The target is the DUF4398 domain-containing protein from Thiohalomonas denitrificans, and the binder is a 72-residue minibinder.

Target sequence: MSGKIVRTATAVAAGLLLTACASTSIPPPTNAVGDAEQALNQAQQAQASQLAAFEFTKAQRKLNQARKLARSDSETERLNARRLAEQAAVDARLAEARARLADTQNRYEQMQDTVESLRQETGLSNGNSGETR
Starting binder sequence, the first reference: MYKDREFKDEEDDKEYIEENLKEVLKKAKEKGYSYSVDEDGLMYTVRKGDKIVFVIQDPEDIGELLRKVEND

Computed backbone of the complex, before any changes:
């Protein structure tokens, strides 16, 4: 009894953690275009248009083409729309990750600059006081 | 640390795709496919007749186009 309950509960708990990271104000994607739109929105919220512009622009370009092909009467074009949208979602998630890394690196560099400034101000303050007094 | 070793940008991807895509596009033309490039020079659209059958923007798309062309 406990083994079956533990396996079921464990799988559900792991699934919930992953779902919580992906869910936002957009319904769960039933198609690839909707998923790509959500991923691009999340990347934009991370400032990827500035911090990871290469990947962000690639994702936008793919999504734009996917939207055009998704409206086609051609099954082949609609299949390519799905493929492009799936690729756009991947590029957008990469853009988000790179943007968050760049932001972390910028914050680290600002902290190092602050430490250097405080060292210099402390030395200037001590030196000036020692000379006059 | 070697910062200039890991740079990747739009121009690197474009150059890689152009170098590796030429052979595949030549084979595709021999089998009756056509292609066009978007205004930015970054997206290749492959057609058979007036229908789009494949779109290329990433390096991995080249292998898939090659497979499609060889199976045709």
């Amino acid at each position: 009894m406990s083994g079956k309950i533990v396996r079921t509960a464990t799988a559900v708990a792991a699934g919930l953690l992953l779902t919580a990271c992906a869910s936002t104000s957009i319904p769960p994607p039933t198609n690839a275009v909707g998923d790509a739109e959500q991923a691009l929105n999340q990347a934009q919220q991370a400032q990827a248009s500035q911090l990871a512009a290469f990947e962000f622009t690639k994702a936008q370009r793919k999504l734009n083409q996917a939207r055009k092909l998704a409206r086609s009467d051609s099954e082949t074009e609609r299949l390519n729309a799905r493929r492009l949208a799936e690729q756009a979602a991947v590029d957008a998630r990469l853009a988000e990750a790179r943007a968050r890394l760049a932001d972390t690196q910028n914050r680290y560099e600002q902290m190092q600059d602050t430490v250097e400034s405080l060292r210099q101000e402390t030395g200037l303050s001590n030196g000036n006081s020692g000379e006059t007094r | 640390m070697y910062k200039d070793r890991e740079f990747k940008d739009e121009e690197d991807d474009k150059e890689y795709i152009e170098e590796n895509l030429k052979e595949v596009l030549k084979k595709a033309k021999e089998k009756g496919y056509s292609y066009s490039v978007d205004e930015d020079g970054l997206m290749y659209t492959v057609r058979k007749g007036d229908k789009i059958v494949f779109v290329i923007q990433d390096p991995e798309d080249i292998g898939e186009l090659l497979r499609k062309v060889e199976n045709d």

Structures and binding changes alike are computed here, not measured in the lab, and whether any of these designs really binds is unknown.

The first mutant carries E10D/T45K/F54S. In the reference, E10 on helix 1 packs against target F54, T45 on strand 2 makes slight contact with target Q65, and F54 on strand 3 packs against target R83. The triple mutation is predicted to weaken binding, so the reference stays as it is. The model settles on no reliable placement for the mutant, so no new contacts can be read. One plausible factor is that S54 is too small and polar to replace the aromatic packing, but the three mutations are not separated.

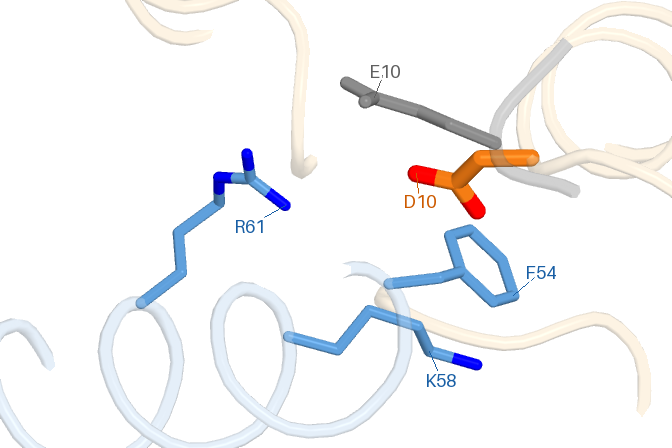
E10D laid onto the pose of the reference, near target F54, K58 and R61, with the old side chain in gray, the new one in orange and the target's residues in blue. Dashes in these pictures mark polar contacts in a single prediction; the text follows the consensus of the predictions, so the two can differ.

The next mutant is E10L/Q57S. E10 still packs against target F54, while Q57, in the loop after strand 3, hydrogen-bonds to the backbone of target K58 and packs on target R61 and K62. Predicted affinity after E10L/Q57S stands above that of the reference, and both mutations are carried forward. L10 keeps the contact with target F54, where a greasy side chain probably suits an aromatic ring better than a charged one. S57 packs on target K62 and hydrogen-bonds to target Q87. Which mutation matters more is not resolved.

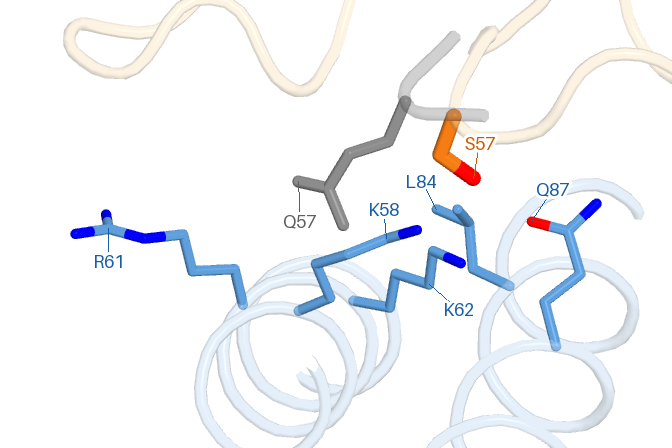
Q57S, with target K58, R61, K62, L84 and Q87.

V55I/S57T/D58E follows. V55 on strand 3 makes backbone hydrogen bonds to target N80 and R83 and packs on target L84. S57 touches target K62 and Q87, and its loop neighbor D58 forms a salt bridge with target K62, packs on Q87 and lies near the like-charged D91. The predicted outcome of V55I/S57T/D58E is a less stable complex with the target, and the reference is kept. I55 still packs on target L84 but loses the backbone hydrogen bonds, which may account for part of the loss. T57 keeps both contacts of S57, and E58 pairs with target K58 as well as K62, so neither offers an obvious explanation.

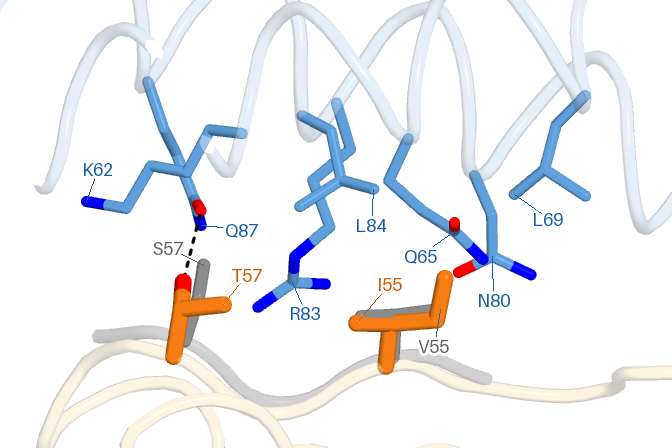
V55I and S57T, with target K62, Q65, L69, N80, R83, L84 and Q87.

The mutant M43S/F54I changes a loop residue and a strand residue. M43 packs on target R61, K62 and Q65, and F54 packs on target R83. In comparison to the reference, the mutant carrying M43S/F54I shows a large predicted loss of affinity for the target, and it is set aside. S43 is left with only a slight contact to target Q65, whereas I54 still packs on target R83. The loss of methionine's long, nonpolar side chain is the likelier cause, though the pair is not tested apart.

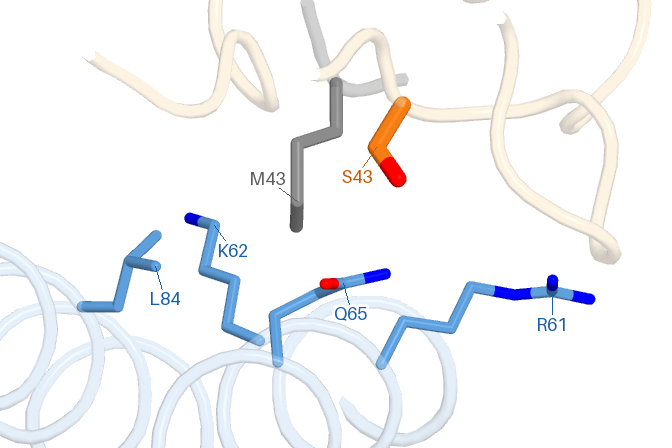
M43S, with target R61, K62, Q65 and L84.

F54Y/D58S is modeled next. F54 packs on target R83, and D58 holds its salt bridge with target K62 and its contact with Q87. What is modeled in this case is a double mutation that appears to impair binding to the target severely, and the reference is unchanged. The mutant has no dependable pose. Serine carries no charge, so S58 cannot replace the salt bridge, a likely contribution to the loss.

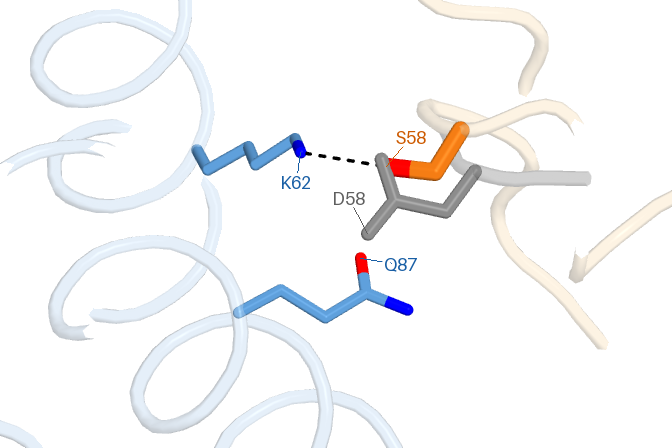
D58S, with target K62 and Q87.

The mutant D38N/F54Y pairs a loop mutation with one on strand 3. D38 lies at the edge of contact with target R61, and F54 packs on target R83. D38N/F54Y is predicted to weaken binding, and the reference stands. N38 remains just as marginal, and Y54 still packs on target R83, so the contacts do not explain the result. Removing a negative charge near R61 may play a part.

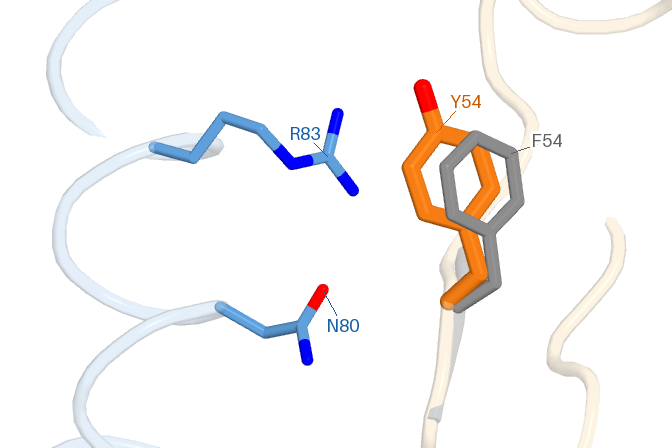
F54Y, with the old binder laid onto the new pose, beside target N80 and R83.

L10V/K51N/D61L touches three separate elements. L10 on helix 1 packs on target F54, K51 on strand 3 grazes target E77, and D61 on helix 2 forms a salt bridge with target R83 and a hydrogen bond to Q87. Predicted affinity after L10V/K51N/D61L stands far below that of the reference, which is retained. No trustworthy placement emerges. L61 has no charge to offer R83, a probable weakness, but the shares of the three mutations remain unknown.

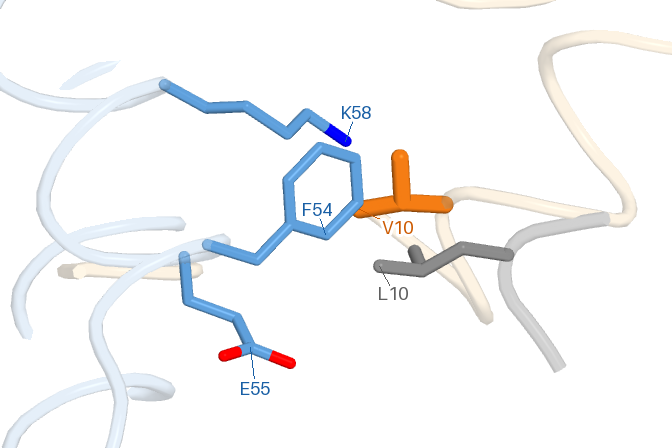
L10V laid onto the pose of the reference, near target F54, E55 and K58.

In K51A/F54Y, both mutations lie on strand 3. K51 has its slight contact with target E77, and F54 packs on target R83. The predicted outcome of K51A/F54Y is a strongly destabilized complex with the target, and the reference remains. The model gives no firm pose. Alanine removes a positive charge near the acidic E77, which may hurt, although F54Y is also present.

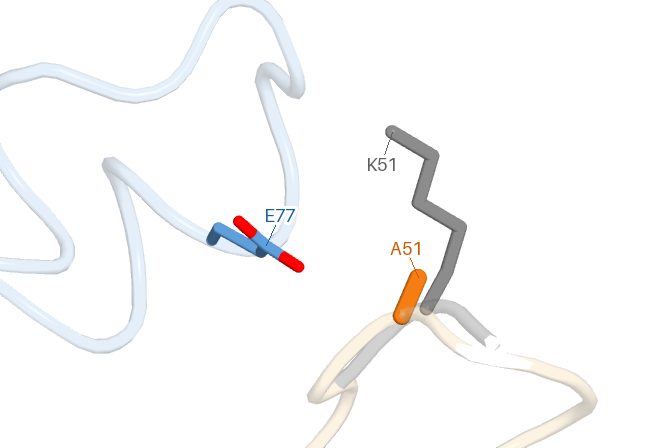
K51A laid onto the pose of the reference, near target E77.

T45S/S57D/D58E comes next. T45 lightly touches target Q65, S57 packs on target K62 and hydrogen-bonds to Q87, and D58 pairs with K62. In comparison to the reference, the mutant carrying T45S/S57D/D58E shows a large predicted loss of affinity for the target, so nothing is carried forward. The binding pose is not resolved. Adding D57 beside an existing acid may crowd negative charge near target D91, but this remains a guess in a triple mutant.

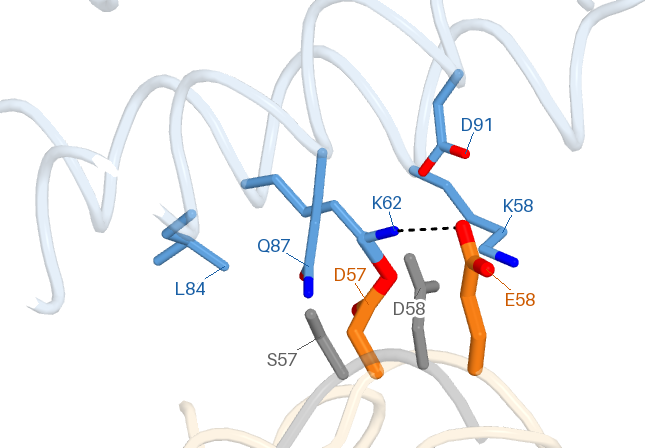
S57D and D58E, with target K58, K62, L84, Q87 and D91.

The mutant K51N/D58K alters one charged residue on strand 3 and one in the loop that follows. K51 grazes target E77, and D58 forms the salt bridge with target K62. What is modeled in this case is K51N/D58K, and it appears to impair binding to the target severely, leaving the reference in place. No reliable pose is found. K58 would set a positive charge against target K62, and this repulsion is a likely cause.

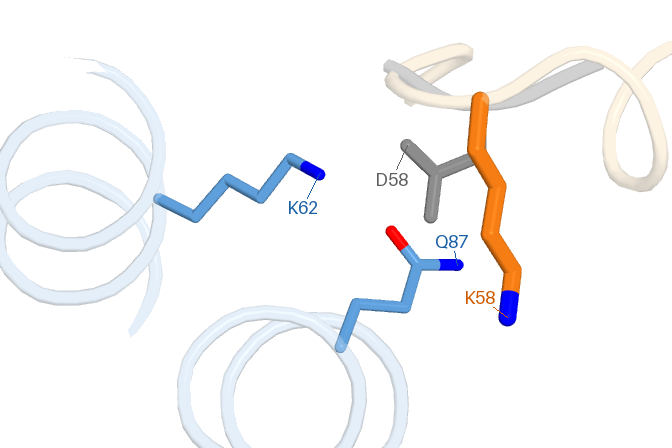
D58K, with target K62 and Q87.

F54L/S57T is the following mutant. F54 packs on target R83, while S57 packs on target K62 and hydrogen-bonds to Q87. The double mutation is predicted to improve binding, and L54 and T57 enter the reference. T57 keeps both contacts of S57, L54 makes only slight contact with target N80 and R83, and the binder's D40 no longer packs on target R61. The listed contacts therefore do not explain the gain, nor do they show which mutation brings it.

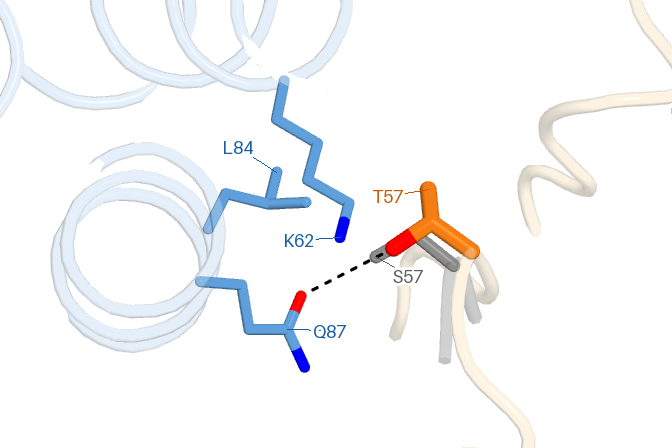
S57T, with target K62, L84 and Q87.

Y2F/E6A alters the loop before helix 1. Y2 only grazes target Q105, and E6 only grazes target R98. Predicted affinity after Y2F/E6A stands about level with that of the reference, which is not replaced. Neither F2 nor A6 makes a lasting contact with the target. Because the original residues contribute so little in this pose, their loss probably costs little.

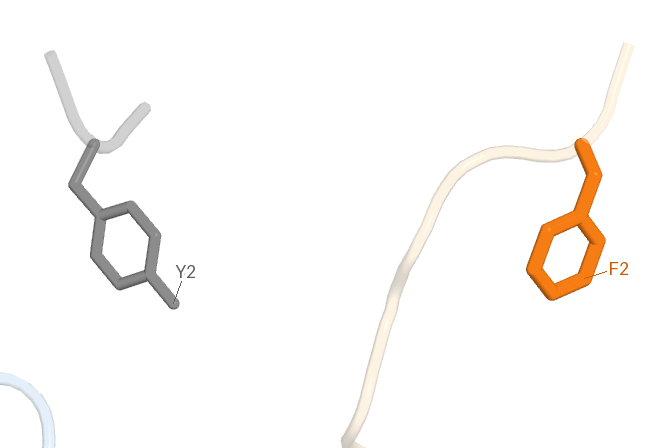
Y2F, with the old binder laid onto the new pose and no target residue close enough to be drawn.

I52Y/V55F/D61P affects strand 3 and helix 2. I52 packs on target E77 and makes a backbone hydrogen bond to it, V55 makes backbone hydrogen bonds to target N80 and R83 and packs on L84, and D61 pairs with R83 and hydrogen-bonds to Q87. The predicted outcome of I52Y/V55F/D61P is a severely destabilized complex with the target, and the reference is kept. No pose can be trusted. P61 lacks the acid that pairs with target R83, one likely factor among three untested ones.

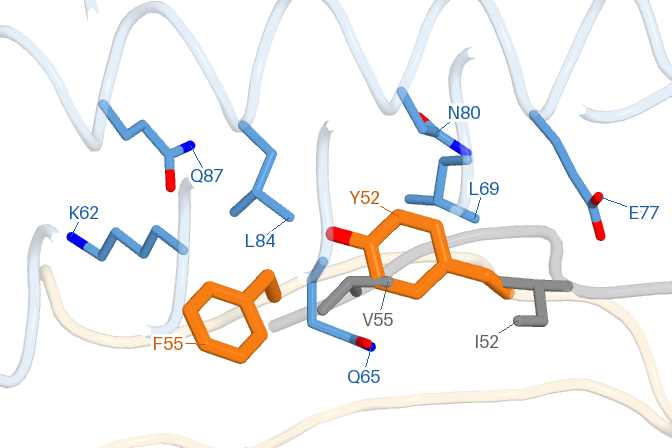
I52Y and V55F, with target K62, Q65, L69, E77, N80, L84 and Q87.

The mutant D9Y/L54I combines a loop position with strand 3. D9 has no steady target contact, and L54 lightly touches target N80 and R83. In comparison to the reference, the mutant carrying D9Y/L54I shows a large predicted loss of affinity for the target and is not adopted. Y9 also finds no steady contact, I54 grazes only target N80, and the whole pose shifts. These small contact changes do not account for so large a loss.

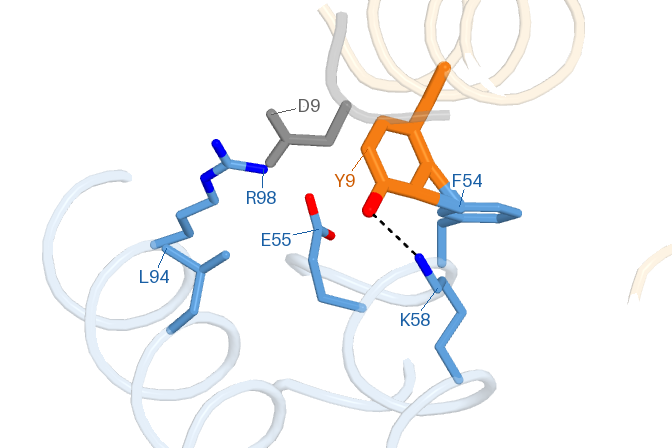
D9Y, with target F54, E55, K58, L94 and R98.

Y2W/T45W/D58R is tried next. Y2 grazes target Q105, T45 grazes target Q65, and D58 now forms salt bridges with both target K58 and K62. What is modeled in this case is a triple mutation that appears to impair binding to the target severely, and the reference does not change. The mutant's pose stays uncertain. R58 would face two lysines with a like charge, a likely source of repulsion.

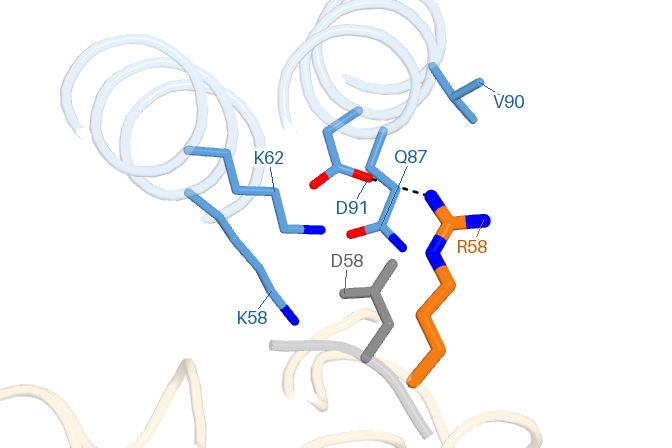
D58R, with target K58, K62, Q87, V90 and D91.

D4P/D13H/V55S changes the first loop, helix 1 and strand 3. D4 has no steady contact, D13 grazes target K58, and V55 makes backbone hydrogen bonds to target N80 and R83 and packs on L84. D4P/D13H/V55S is predicted to improve binding, and all three mutations join the reference. The pose shifts: P4 packs on target V90 and L94, H13 packs on target F54, and Y2 now hydrogen-bonds to target K62 and packs on Q87 and V90. S55 still packs on L84 and also hydrogen-bonds to target Q65 and N80, as a polar side chain can. The gain cannot be assigned to one mutation.

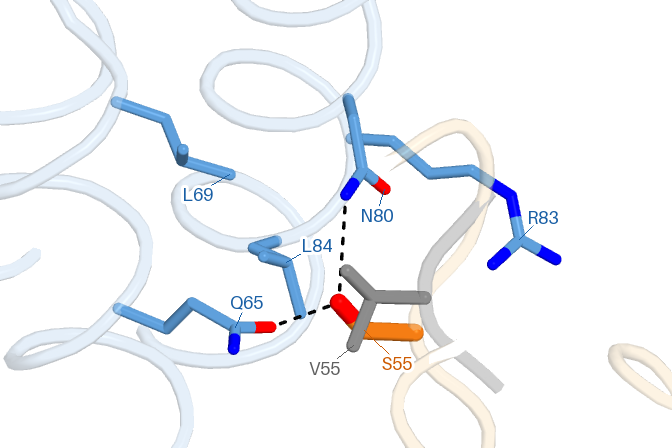
V55S, with target Q65, L69, N80, R83 and L84.

Y2F/E64Q tests the first loop again, together with helix 2. Y2 now hydrogen-bonds to target K62 and D91 and packs on Q87, V90 and D91, while E64 grazes target R83. Predicted affinity after Y2F/E64Q stands below that of the reference, which is retained. F2 makes no steady contact, and P4 loses its packing on target V90 and L94. Q64 hydrogen-bonds to target R83, but the binder's E60 loses its salt bridge there. Phenylalanine has no hydroxyl for the lost hydrogen bonds, a likely part of the cost.

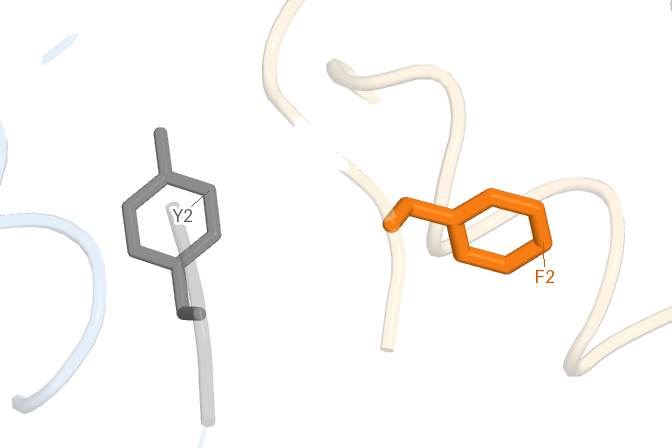
Y2F, with the old binder laid onto the new pose and no target residue close enough to be drawn.

The mutant E6R/M43F alters two loops. E6 now forms a salt bridge with target R98, and M43 packs on target R61, K62 and Q65. The predicted outcome of E6R/M43F is a strongly destabilized complex with the target, and the reference stands. F43 packs on the same three residues, but R6 sets like charge near R98, and Y2 loses its hydrogen bond to target K62 and its packing on Q87 and V90. Repulsion at R98 is the more evident problem, though M43F is not cleared.

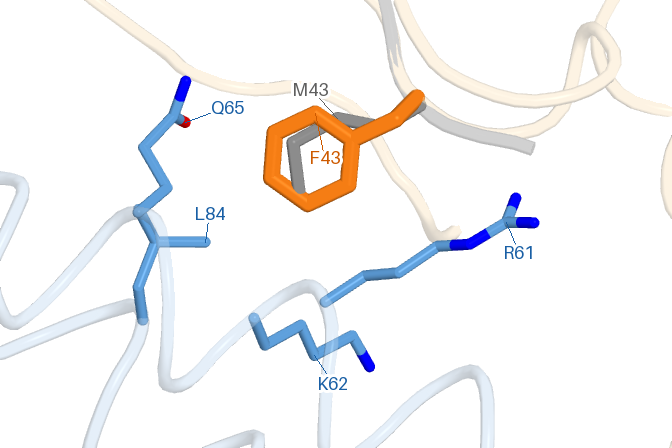
M43F, with target R61, K62, Q65 and L84.

The best design overall is the reference set by D4P/D13H/V55S. It differs from the start by D4P, E10L, D13H, F54L, V55S and Q57T, and is predicted to bind far better, with a confidently modeled interface.

Final binder sequence: MYKPREFKDLEDHKEYIEENLKEVLKKAKEKGYSYSVDEDGLMYTVRKGDKIVLSITDPEDIGELLRKVEND

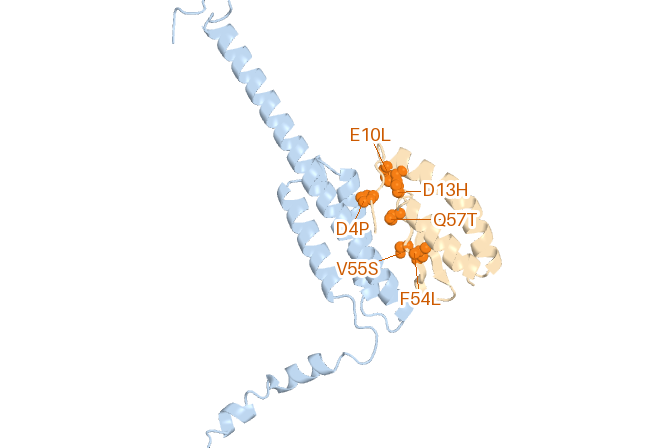
The whole final complex, with the target in pale blue, the binder in pale orange and the side chains that differ from the start as orange spheres.

The predictions favor a binder that answers this target's basic surface with acids. In the final model, D58 pairs with target K58 and K62, D38 and D40 with R61, E60 and D61 with R83, and E6 with R98. Every mutant altered at D58 or D61 loses, always alongside other mutations; even D58E, which keeps the charge, appears only in losing mutants. Positive charge is best avoided opposite these lysines and arginines, whereas K51 suits the acidic E77, and all three mutants that replace it do far worse.

Around the acids, the predictions favor nonpolar or aromatic contacts: L10 and H13 against target F54, P4 against V90 and L94, and M43 along R61, K62 and Q65. Position 43 should probably stay methionine, since the mutants with serine and phenylalanine both lose heavily. Y2 is best kept once it reaches target K62 and D91; before that, its replacement by phenylalanine, together with E6A, costs little.

On strand 3, leucine is the favored residue at 54, while serine, tyrosine and isoleucine occur only in losing mutants, so being nonpolar is not enough. A small polar serine suits 55 better than isoleucine or phenylalanine appears to, and a small hydroxyl residue, serine or threonine, suits 57. T45, which hydrogen-bonds to target Q65 in the final model, is best left alone, as lysine, serine and tryptophan there all come with losses. Because every mutant combines mutations, these preferences remain tentative for any single position.